The starting design was a 63-residue minibinder modelled against SfsA, a DNA/RNA nuclease from a Candidatus Bathyarchaeota archaeon.

Target sequence: MEEELINGLVGYRIIRENIRPGGSNVRLDFLLVDDGNSLYLEVKSVTHVVDGFALFPDAPTLRGKRQLLEMLKLLKDGFEAGLMFSVQRPDATYIKPNCDVDPGFANLLWVSVEKGLKIFTLKAAFAPQKNAVIIWPNEPPFSLQ

Starting design: MRRAREYLEHIEPRREGGRVAYPIPIEDLPEFFRALEEEIRREGRSLSSILFALLINYLRRRR

In silico complex, binder last:
Amino acid sequence: MEEELINGLVGYRIIRENIRPGGSNVRLDFLLVDDGNSLYLEVKSVTHVVDGFALFPDAPTLRGKRQLLEMLKLLKDGFEAGLMFSVQRPDATYIKPNCDVDPGFANLLWVSVEKGLKIFTLKAAFAPQKNAVIIWPNEPPFSLQ
Amino acid sequence: MRRAREYLEHIEPRREGGRVAYPIPIEDLPEFFRALEEEIRREGRSLSSILFALLINYLRRRR
């Protein structure tokens, strides 16, 4: 059985970290490649959970909006781009934008997904009873609503 | 322990029903968390970006 831990990233490898695409003033976390496909990826940690909903951001985020705008330019230029929400709360059952805190980010994210931005998720926690860091790939599910 | 990421890269993870577990011996826990906190503070990296890189590198090594 093929090991597909993160849906949509099978075969990709990291070739750069903390990269400024095309000399831009915006940094993204990773550049990944798979056979001539280049994917720019930003990873956002999410620790704010209300009633099982992980919400990003927990405060207005100019940096997050600038990163989304840069990723839209990359998509227009024929690259792939993605945003990963890494949810650090095991009690989260969904991840969605925090429209109350930053409606501008939420709207820009919606536009970005419409233009082809890929969304990835993982959940992670330290489990003291097992003395282990546990990762749940592809959790929680992402919702624009 | 120099860097938490390098420490985890030498641990063989276990697959448990769609989850991935990195076991850390009890004797290593205090230094592991100290190294992790320092790495996050010094380099501005998140735990999330460290964990993502670990998963991608694990998949590549297993090919």
């Amino acid at each position: 059985m093929e090991e597909e831990l993160i849906n949509g990233l099978v075969g990709y490898r990291i070739i750069r970290e903390n990269i400024r695409p095309g000399g831009s003033n915006v940094r993204l976390d990773f550049l990944l490649v798979d056979d001539g496909n280049s994917l720019y990826l930003e990873v956002k940690s999410v620790t704010h959970v209300v009633d099982g909903f992980a919400l990003f951001p927990d405060a207005p985020t100019l940096r997050g909006k600038r990163q989304l705008l840069e990723m839209l330019k990359l998509l227009k230029d024929g690259f792939e781009a993605g945003l990963m929400f890494s949810v650090q709360r095991p009690d989260a059952t969904y991840i969605k934008p925090n429209c109350d805190v930053d409606p501008g980010f939420a709207n820009l994210l919606w536009v970005s997904v419409e233009k082809g931005l890929k969304i990835f998720t993982l959940k992670a926690a330290f489990a003291p009873q097992k003395n282990a860091v546990i990762i749940w790939p592809n959790e929680p599910p992402f919702s624009l609503q | 322990m120099r860097r938490a990421r390098e420490y985890l890269e030498h641990i063989e993870p276990r697959r448990e029903g769609g989850r991935v577990a990195y076991p850390i011996p009890i004797e290593d826990l205090p230094e592991f968390f100290r190294a992790l906190e320092e790495e996050i503070r010094r380099e501005g990296r998140s735990l999330s970006s460290i964990l993502f890189a670990l998963l991608i590198n694990y998949l590549r090594r297993r090919r």

The binder sat on the target in two ways. Its second strand ran alongside a target strand, making backbone hydrogen bonds to the target's Val133 and Ile135. Its third helix lay across a hydrophobic face of the target's sheet. Nearby, the second helix leaned on target Phe126, and binder Arg5 and Arg45 formed salt bridges with target Glu17.

All the structures and binding changes here were computed, not measured. Each design was made from the best one so far, called the baseline, and compared with it.

## Design 1: Gly18 to Asp

With Gly18 changed to Asp, binding was expected to stay about level with the baseline. The glycine, in the loop between the binder's strands, only grazed target Pro137. Aspartate put a negative charge near target Glu139, an unfavorable pairing that this loop seemed to tolerate. The edit was not kept.

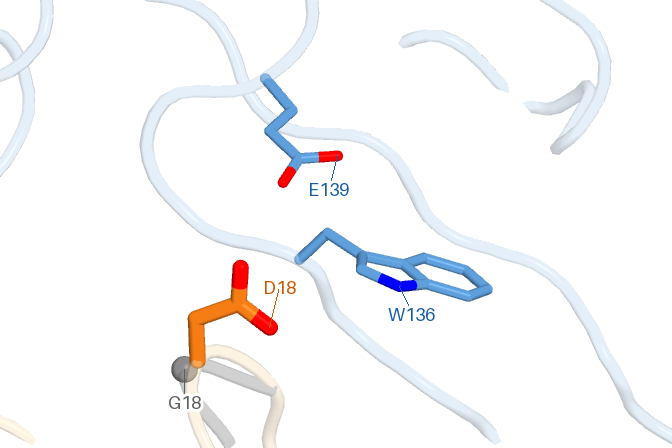
Gly18 to Asp near target Trp136 and Glu139, with the old side chain in gray, the new one in orange and target residues in blue. These views use one predicted model apiece and draw its polar contacts as dashes; the description keeps to bonds found in a majority of the models.

## Design 2: Val20 to Pro, Ile56 to Leu

Predicted binding for Val20 to Pro with Ile56 to Leu was weaker than the baseline's. Val20 had made a backbone hydrogen bond to target Ile135, while Ile56, on the third helix, touched target Leu9 and Ile14. The variant could not be placed reliably. Proline lacks an amide hydrogen and suits strand pairing poorly, making it the likelier culprit, though neither edit was tested alone. Both were dropped.

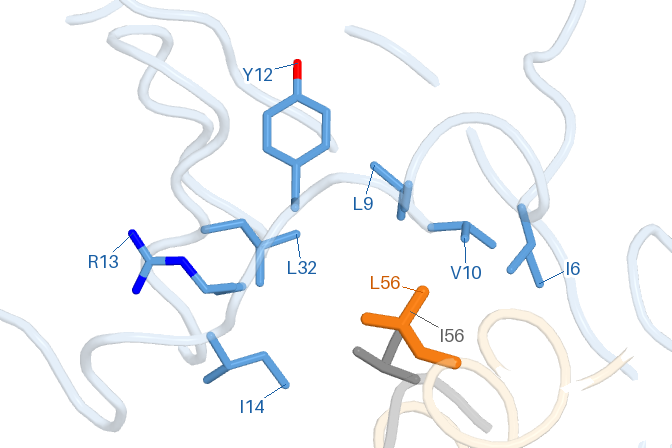
Ile56 to Leu among target residues including Leu9, Ile14 and Leu32.

## Design 3: Arg19 to Asp, Ser48 to Gln

Modelling Arg19 to Asp with Ser48 to Gln suggested poorer binding. Arg19, on the second strand, had lain against target Ile134 and Trp136, despite the like charge of target Lys130 nearby. Ser48, on the third helix, had hydrogen-bonded to target Ser45, Ser86 and Gln88. No dependable binding position emerged. Aspartate may have been too short to replace arginine's packing, or glutamine too long for serine's niche. Neither was kept.

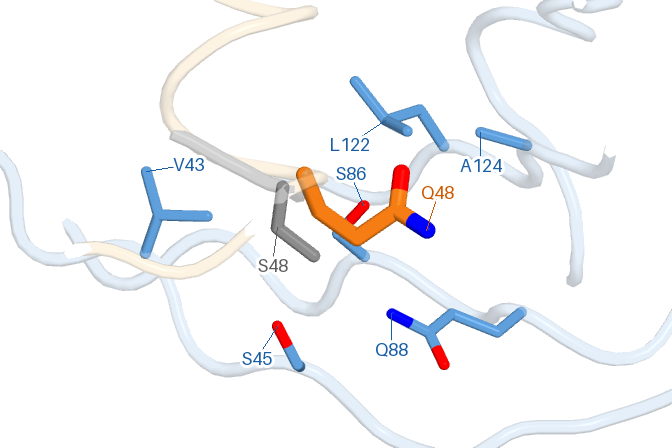
Ser48 to Gln near target Ser45, Ser86 and Gln88.

## Design 4: Ala53 to Ile, Tyr58 to Lys

When Ala53 to Ile and Tyr58 to Lys entered the third helix, predicted binding weakened. Isoleucine kept alanine's contact with target Phe30 and added target Ile14, but lysine found no stable partner where tyrosine had met target Leu5. The binder shifted, and its Ser49 and Phe52 lost touch with target Phe30 and Ile6, respectively. Extra bulk or the missing ring could have unseated the helix. The baseline stood.

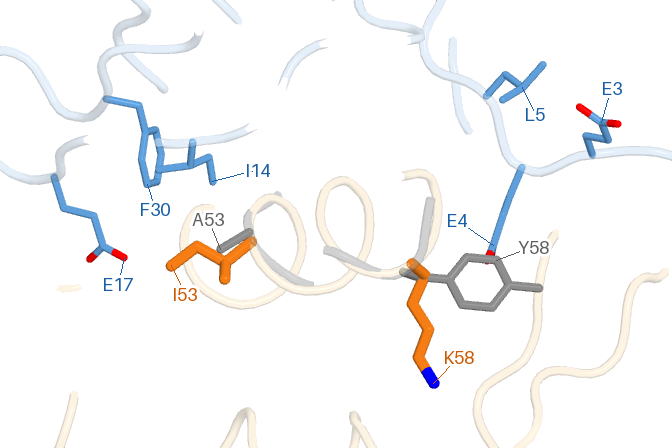
Ala53 to Ile and Tyr58 to Lys, with target Leu5, Ile14 and Phe30.

## Design 5: Gly18 to Leu, Leu29 to Val

With Gly18 to Leu and Leu29 to Val, the modelled association was weaker than in the baseline. Leu29 had reached from the second helix to target Phe126, whereas Gly18 hardly met the target. The variant's placement was uncertain. Valine may have fallen short of the ring, or leucine may have disturbed the loop. Both edits were discarded.

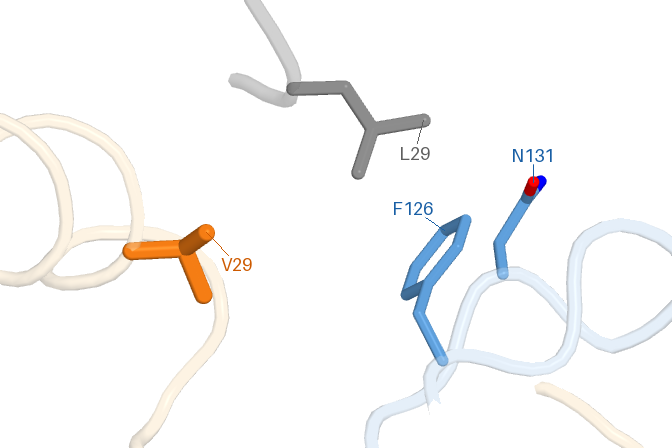
Leu29 to Val near target Phe126 and Asn131, with the variant laid onto the earlier design's pose.

## Design 6: Ile24 to Tyr, Phe33 to Lys

After Ile24 to Tyr and Phe33 to Lys, predicted affinity was lower. Ile24, just past the second strand, had a backbone hydrogen bond to target Asn131, and Phe33, on the second helix, rested against target Phe126. Again there was no trustworthy placement. Swapping an aromatic partner for a charge plausibly hurt, although tyrosine's bulk could also have interfered. Neither edit stayed.

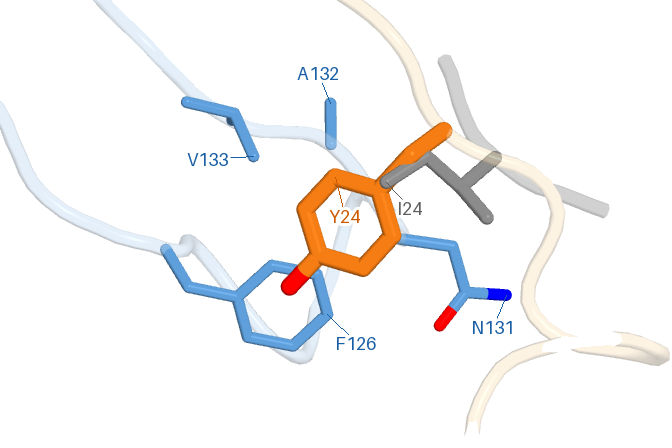
Ile24 to Tyr near target Phe126 and Asn131, with the variant laid onto the earlier design's pose.

## Design 7: Ala21 to Val, Leu51 to Tyr

With Ala21 to Val and Leu51 to Tyr, binding was expected to increase. On the second strand, valine settled against target Ile134, which alanine had only brushed. On the third helix, tyrosine kept leucine's contacts with target Val133 and Ile135 and extended to target Ala124. Both larger side chains appeared to fill spare room, and the pair became part of the baseline.

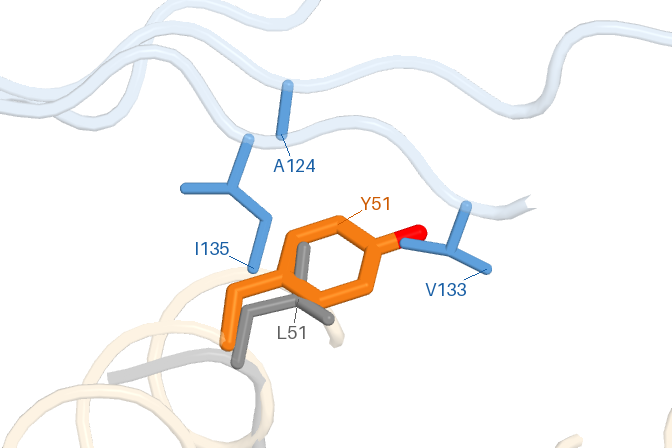
Leu51 to Tyr beside target Ala124, Val133 and Ile135.

## Design 8: Arg5 to Lys

Predicted binding for Arg5 to Lys came out below the baseline. Arginine had reached from the first helix to form a salt bridge with target Glu17, but lysine held no lasting contact. Binder Ala53 also lost target Phe30. Charge alone seemed insufficient, perhaps because the bridge needed arginine's longer reach and forked tip. Arg5 stayed.

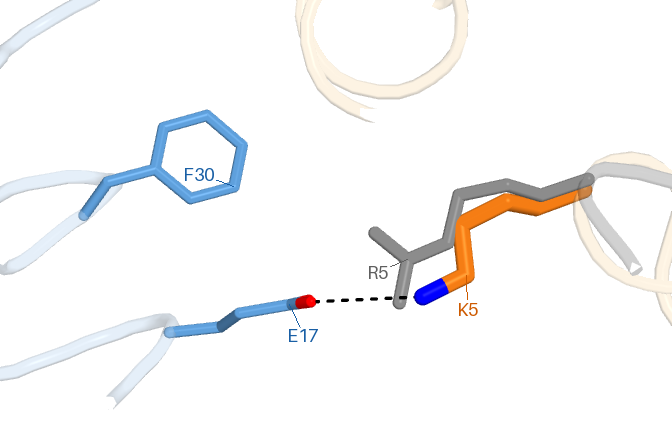
Arg5 to Lys near target Glu17 and Phe30.

## Design 9: Leu54 to Tyr

Modelling Leu54 to Tyr pointed to poorer binding. This third-helix leucine had just skimmed target Ile135, and tyrosine made no consistent contact. Meanwhile, binder Phe52 lost target Val43, and binder Ile56 lost target Ile6 and Leu9. The ring may have disturbed the helix's seating while offering nothing in return, and it was not kept.

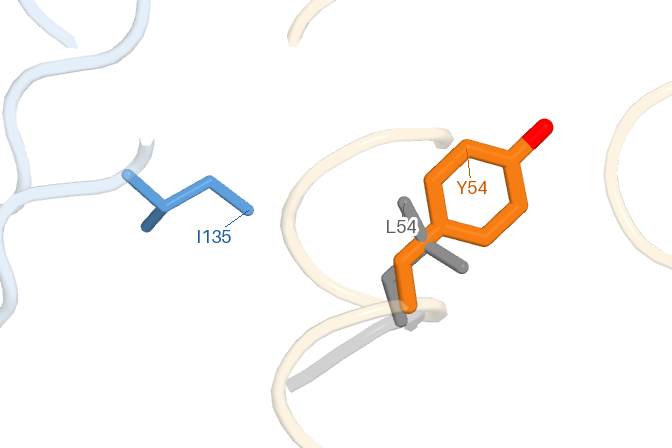
Leu54 to Tyr near target Ile135.

## Design 10: Phe52 to Tyr

Introducing Phe52 to Tyr weakened predicted binding. Phenylalanine had reached from the third helix into a hydrophobic pocket lined by target Ile6, Leu9, Ile14, Phe30, Leu32, Leu41, Val43 and Met84. Tyrosine retained only Phe30 of these and hydrogen-bonded to target Glu17 instead. Burying a hydroxyl without a partner is costly, which probably explained its leaving the pocket. Phe52 remained.

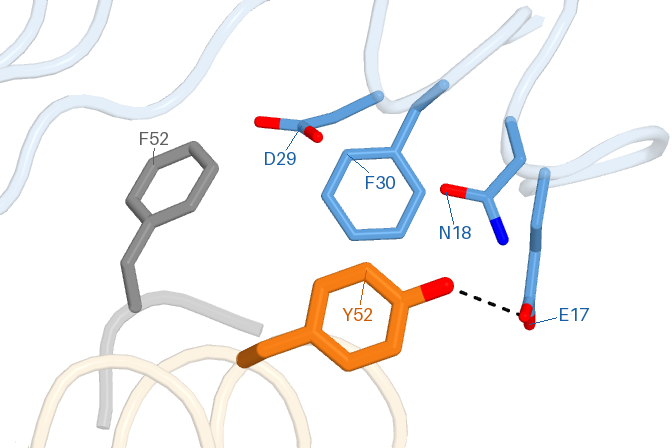
Phe52 to Tyr near target Glu17 and Phe30, with the old binder laid onto the new pose.

## Design 11: Glu16 to Leu

In the Glu16 to Leu variant, modelled binding was about as strong as in the baseline. Glutamate, on the first strand, had formed a salt bridge with target Lys130, and leucine replaced it with no regular contact. That bridge apparently contributed little, as is common where water competes for charges. The baseline was unchanged.

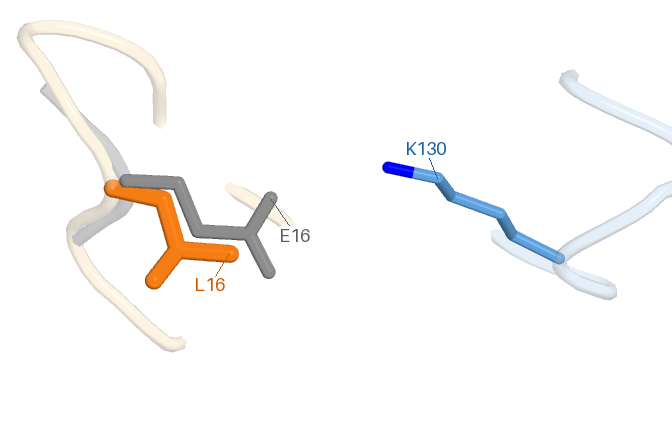
Glu16 to Leu near target Lys130.

## Design 12: Glu43 to Arg

After Glu43 to Arg, predicted affinity was higher. This second-helix position went from grazing target Asn18 to making a backbone hydrogen bond with it. Binder Phe32 gained contact with target Phe126, although binder Val21 and Tyr51 lost target Ile134 and Ile135, respectively. The mixed contacts left the cause unclear, but a positive charge plausibly suited the neighborhood of target Glu17. Arg43 was carried forward.

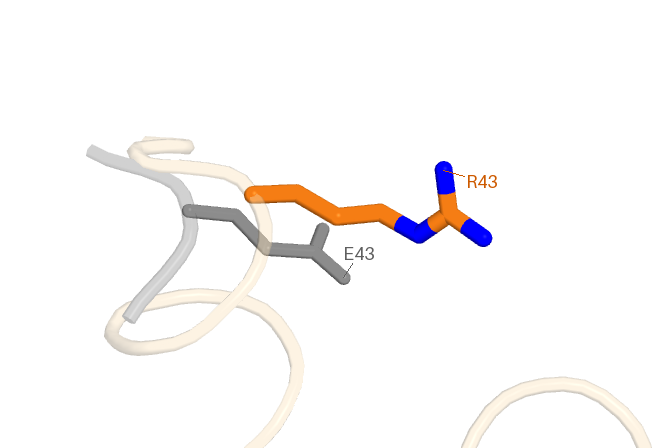
Glu43 to Arg, with no target residue close enough to be drawn.

## Design 13: Tyr51 to Phe

With Tyr51 changed to Phe, binding was expected to decrease. Both rings lay against target Ala124 and Val133, and the tyrosine had shown no hydrogen bond to the target. Binder Ile24 lost its packing against target Asn131, but other contacts were gained, so the interface did not explain the hydroxyl's apparent value. Tyr51 stayed.

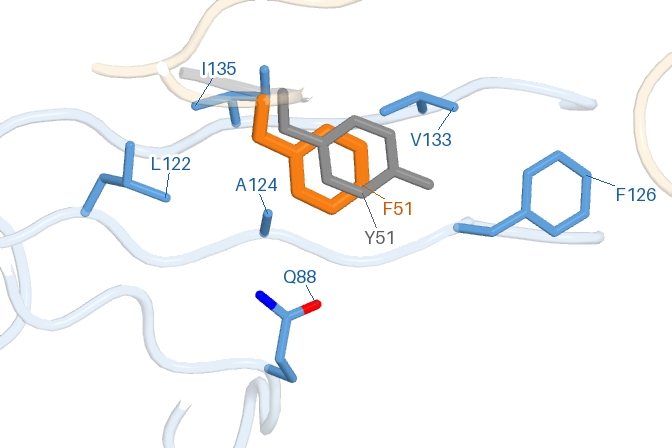
Tyr51 to Phe among target residues including Gln88, Ala124 and Val133.

## Design 14: Tyr22 to Phe

Predicted binding for Tyr22 to Phe was stronger than the baseline's. This second-strand residue kept its backbone hydrogen bond to target Val133 and its contact with target Ile135, while losing its packing against Val133. No new contact accounted for the gain, though a purely nonpolar ring may have suited these neighbors better. Phe22 joined the baseline.

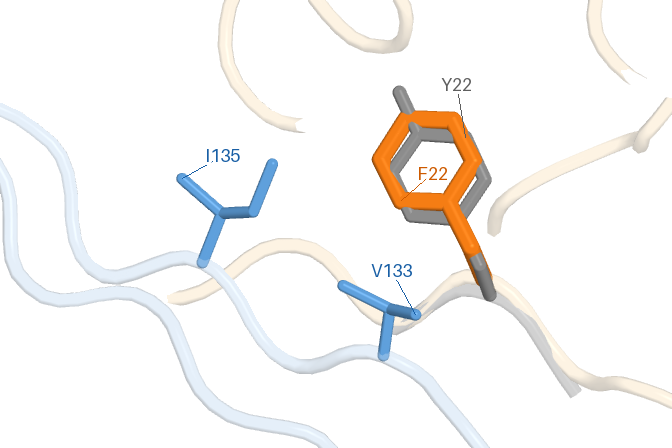
Tyr22 to Phe beside target Val133 and Ile135.

## Design 15: Arg15 to Trp, Pro23 to Ile

Modelling Arg15 to Trp with Pro23 to Ile suggested poorer binding. On the first strand, arginine had lain against target Glu4, whereas tryptophan met target Leu5. Position 23, on the second strand, stayed at the fringe of target Asn131 and Ala132, and binder Leu29 lost target Phe126. Removing a positive charge beside the target's acidic N-terminus may have hurt, as might losing proline's rigidity. Both edits were dropped.

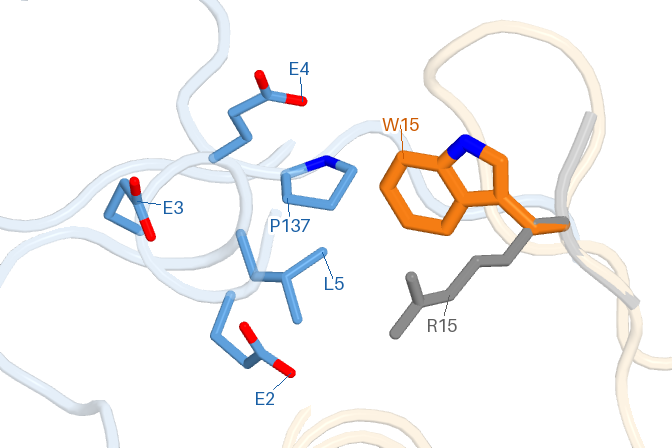
Arg15 to Trp near target Glu3, Glu4 and Leu5.

## Design 16: Leu55 to Tyr, Ile56 to Met

When Leu55 to Tyr and Ile56 to Met entered the third helix, predicted binding improved. Tyrosine preserved leucine's contacts with target Ile6 and Ile135, added target Pro137, and hydrogen-bonded to the backbone of target Glu4 and Ile6. Flexible methionine kept target Ile14 and also reached target Leu9 and Tyr12. Binder Arg15 and Tyr58 gained a salt bridge and a hydrogen bond, respectively, to target Glu4. Together the edits seemed to grip the target's N-terminal stretch more fully, and both were kept.

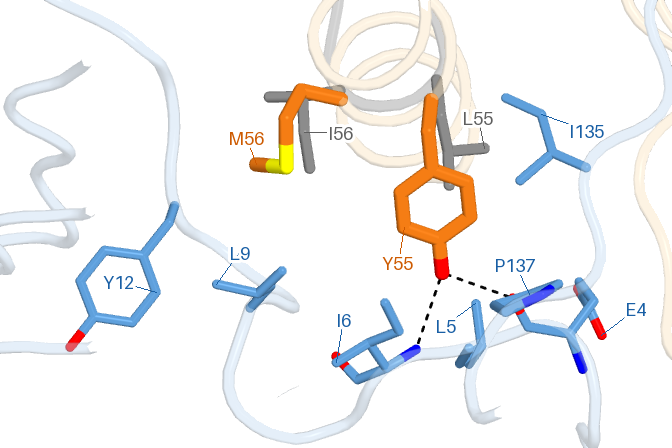
Leu55 to Tyr and Ile56 to Met, with target Glu4, Ile6, Leu9, Tyr12 and Pro137.

## Design 17: Gly18 to Asp, Arg43 to Glu

With Gly18 to Asp and Arg43 to Glu, the modelled association was weaker than in the baseline. Aspartate again sat near target Glu139. Arg43 had by then formed a salt bridge with target Glu17, which glutamate gave up, merely brushing target Asn18. Since Asp18 alone had been about neutral and Arg43 alone favorable, the charge reversal was the likelier cause. Neither edit was adopted.

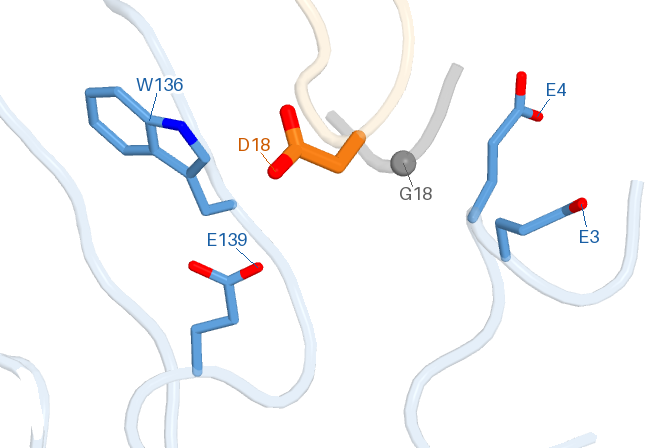
Gly18 to Asp near target Glu3, Glu4, Trp136 and Glu139.

## Design 18: Tyr51 to Trp, Phe52 to Pro

After Tyr51 to Trp and Phe52 to Pro, predicted affinity was far lower. Tryptophan held tyrosine's contacts with target Ala124 and Val133, but proline reached only Val43 and Met84 in the target's pocket. Binder Ser48 also lost its hydrogen bonds to target Ser86 and Gln88. Proline probably both emptied the pocket and distorted the helix, though tryptophan's share could not be separated. Both were rejected.

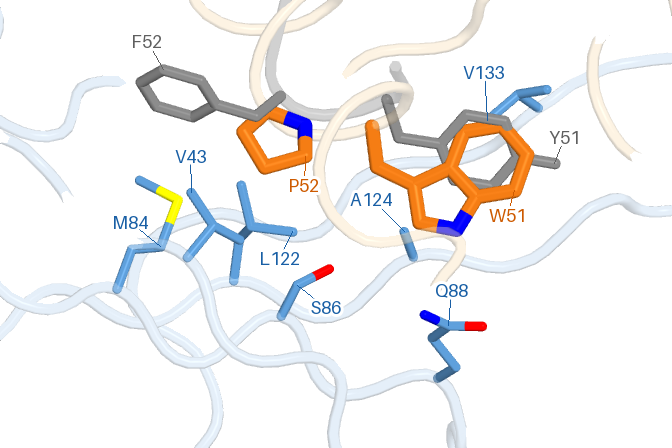
Tyr51 to Trp and Phe52 to Pro, with target Val43, Met84, Ala124 and Val133.

## The final design and what the target wants

Design 16 was the best overall, with a confidently modelled interface and far better predicted binding than the start. It carried Ala21 to Val, Tyr22 to Phe, Glu43 to Arg, Leu51 to Tyr, Leu55 to Tyr and Ile56 to Met.

Final design: MRRAREYLEHIEPRREGGRVVFPIPIEDLPEFFRALEEEIRRRGRSLSSIYFALYMNYLRRRR

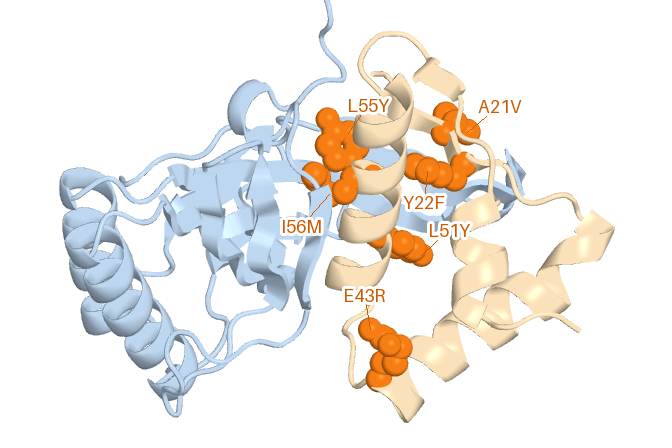
The whole final complex, with the target in pale blue, the binder in pale orange and side chains that differ from the start as orange spheres.

The predictions favored a third helix anchored by Phe52 in the target's hydrophobic pocket. Around it, they favored Tyr51 over target Ala124 and Val133, and the pairing of Tyr55, whose hydroxyl could reach target backbone, with a long, nonpolar Met56. Small, polar Ser48 was present in every baseline.

They also favored intact strand pairing through binder positions 20, 22 and 24, with phenylalanine at 22. Hydrophobic binder residues 29, 32 and 33 covered target Phe126 in the best design. Arginine was preferred at binder positions 5 and 43, near target Glu17, while the charge at 16 mattered little.

The predictions argued against a hydroxyl at binder position 52, tyrosine at 54 and negative charge at 43. Designs that put proline in the paired strand or the anchoring helix also fared poorly, although those edits were never tested alone.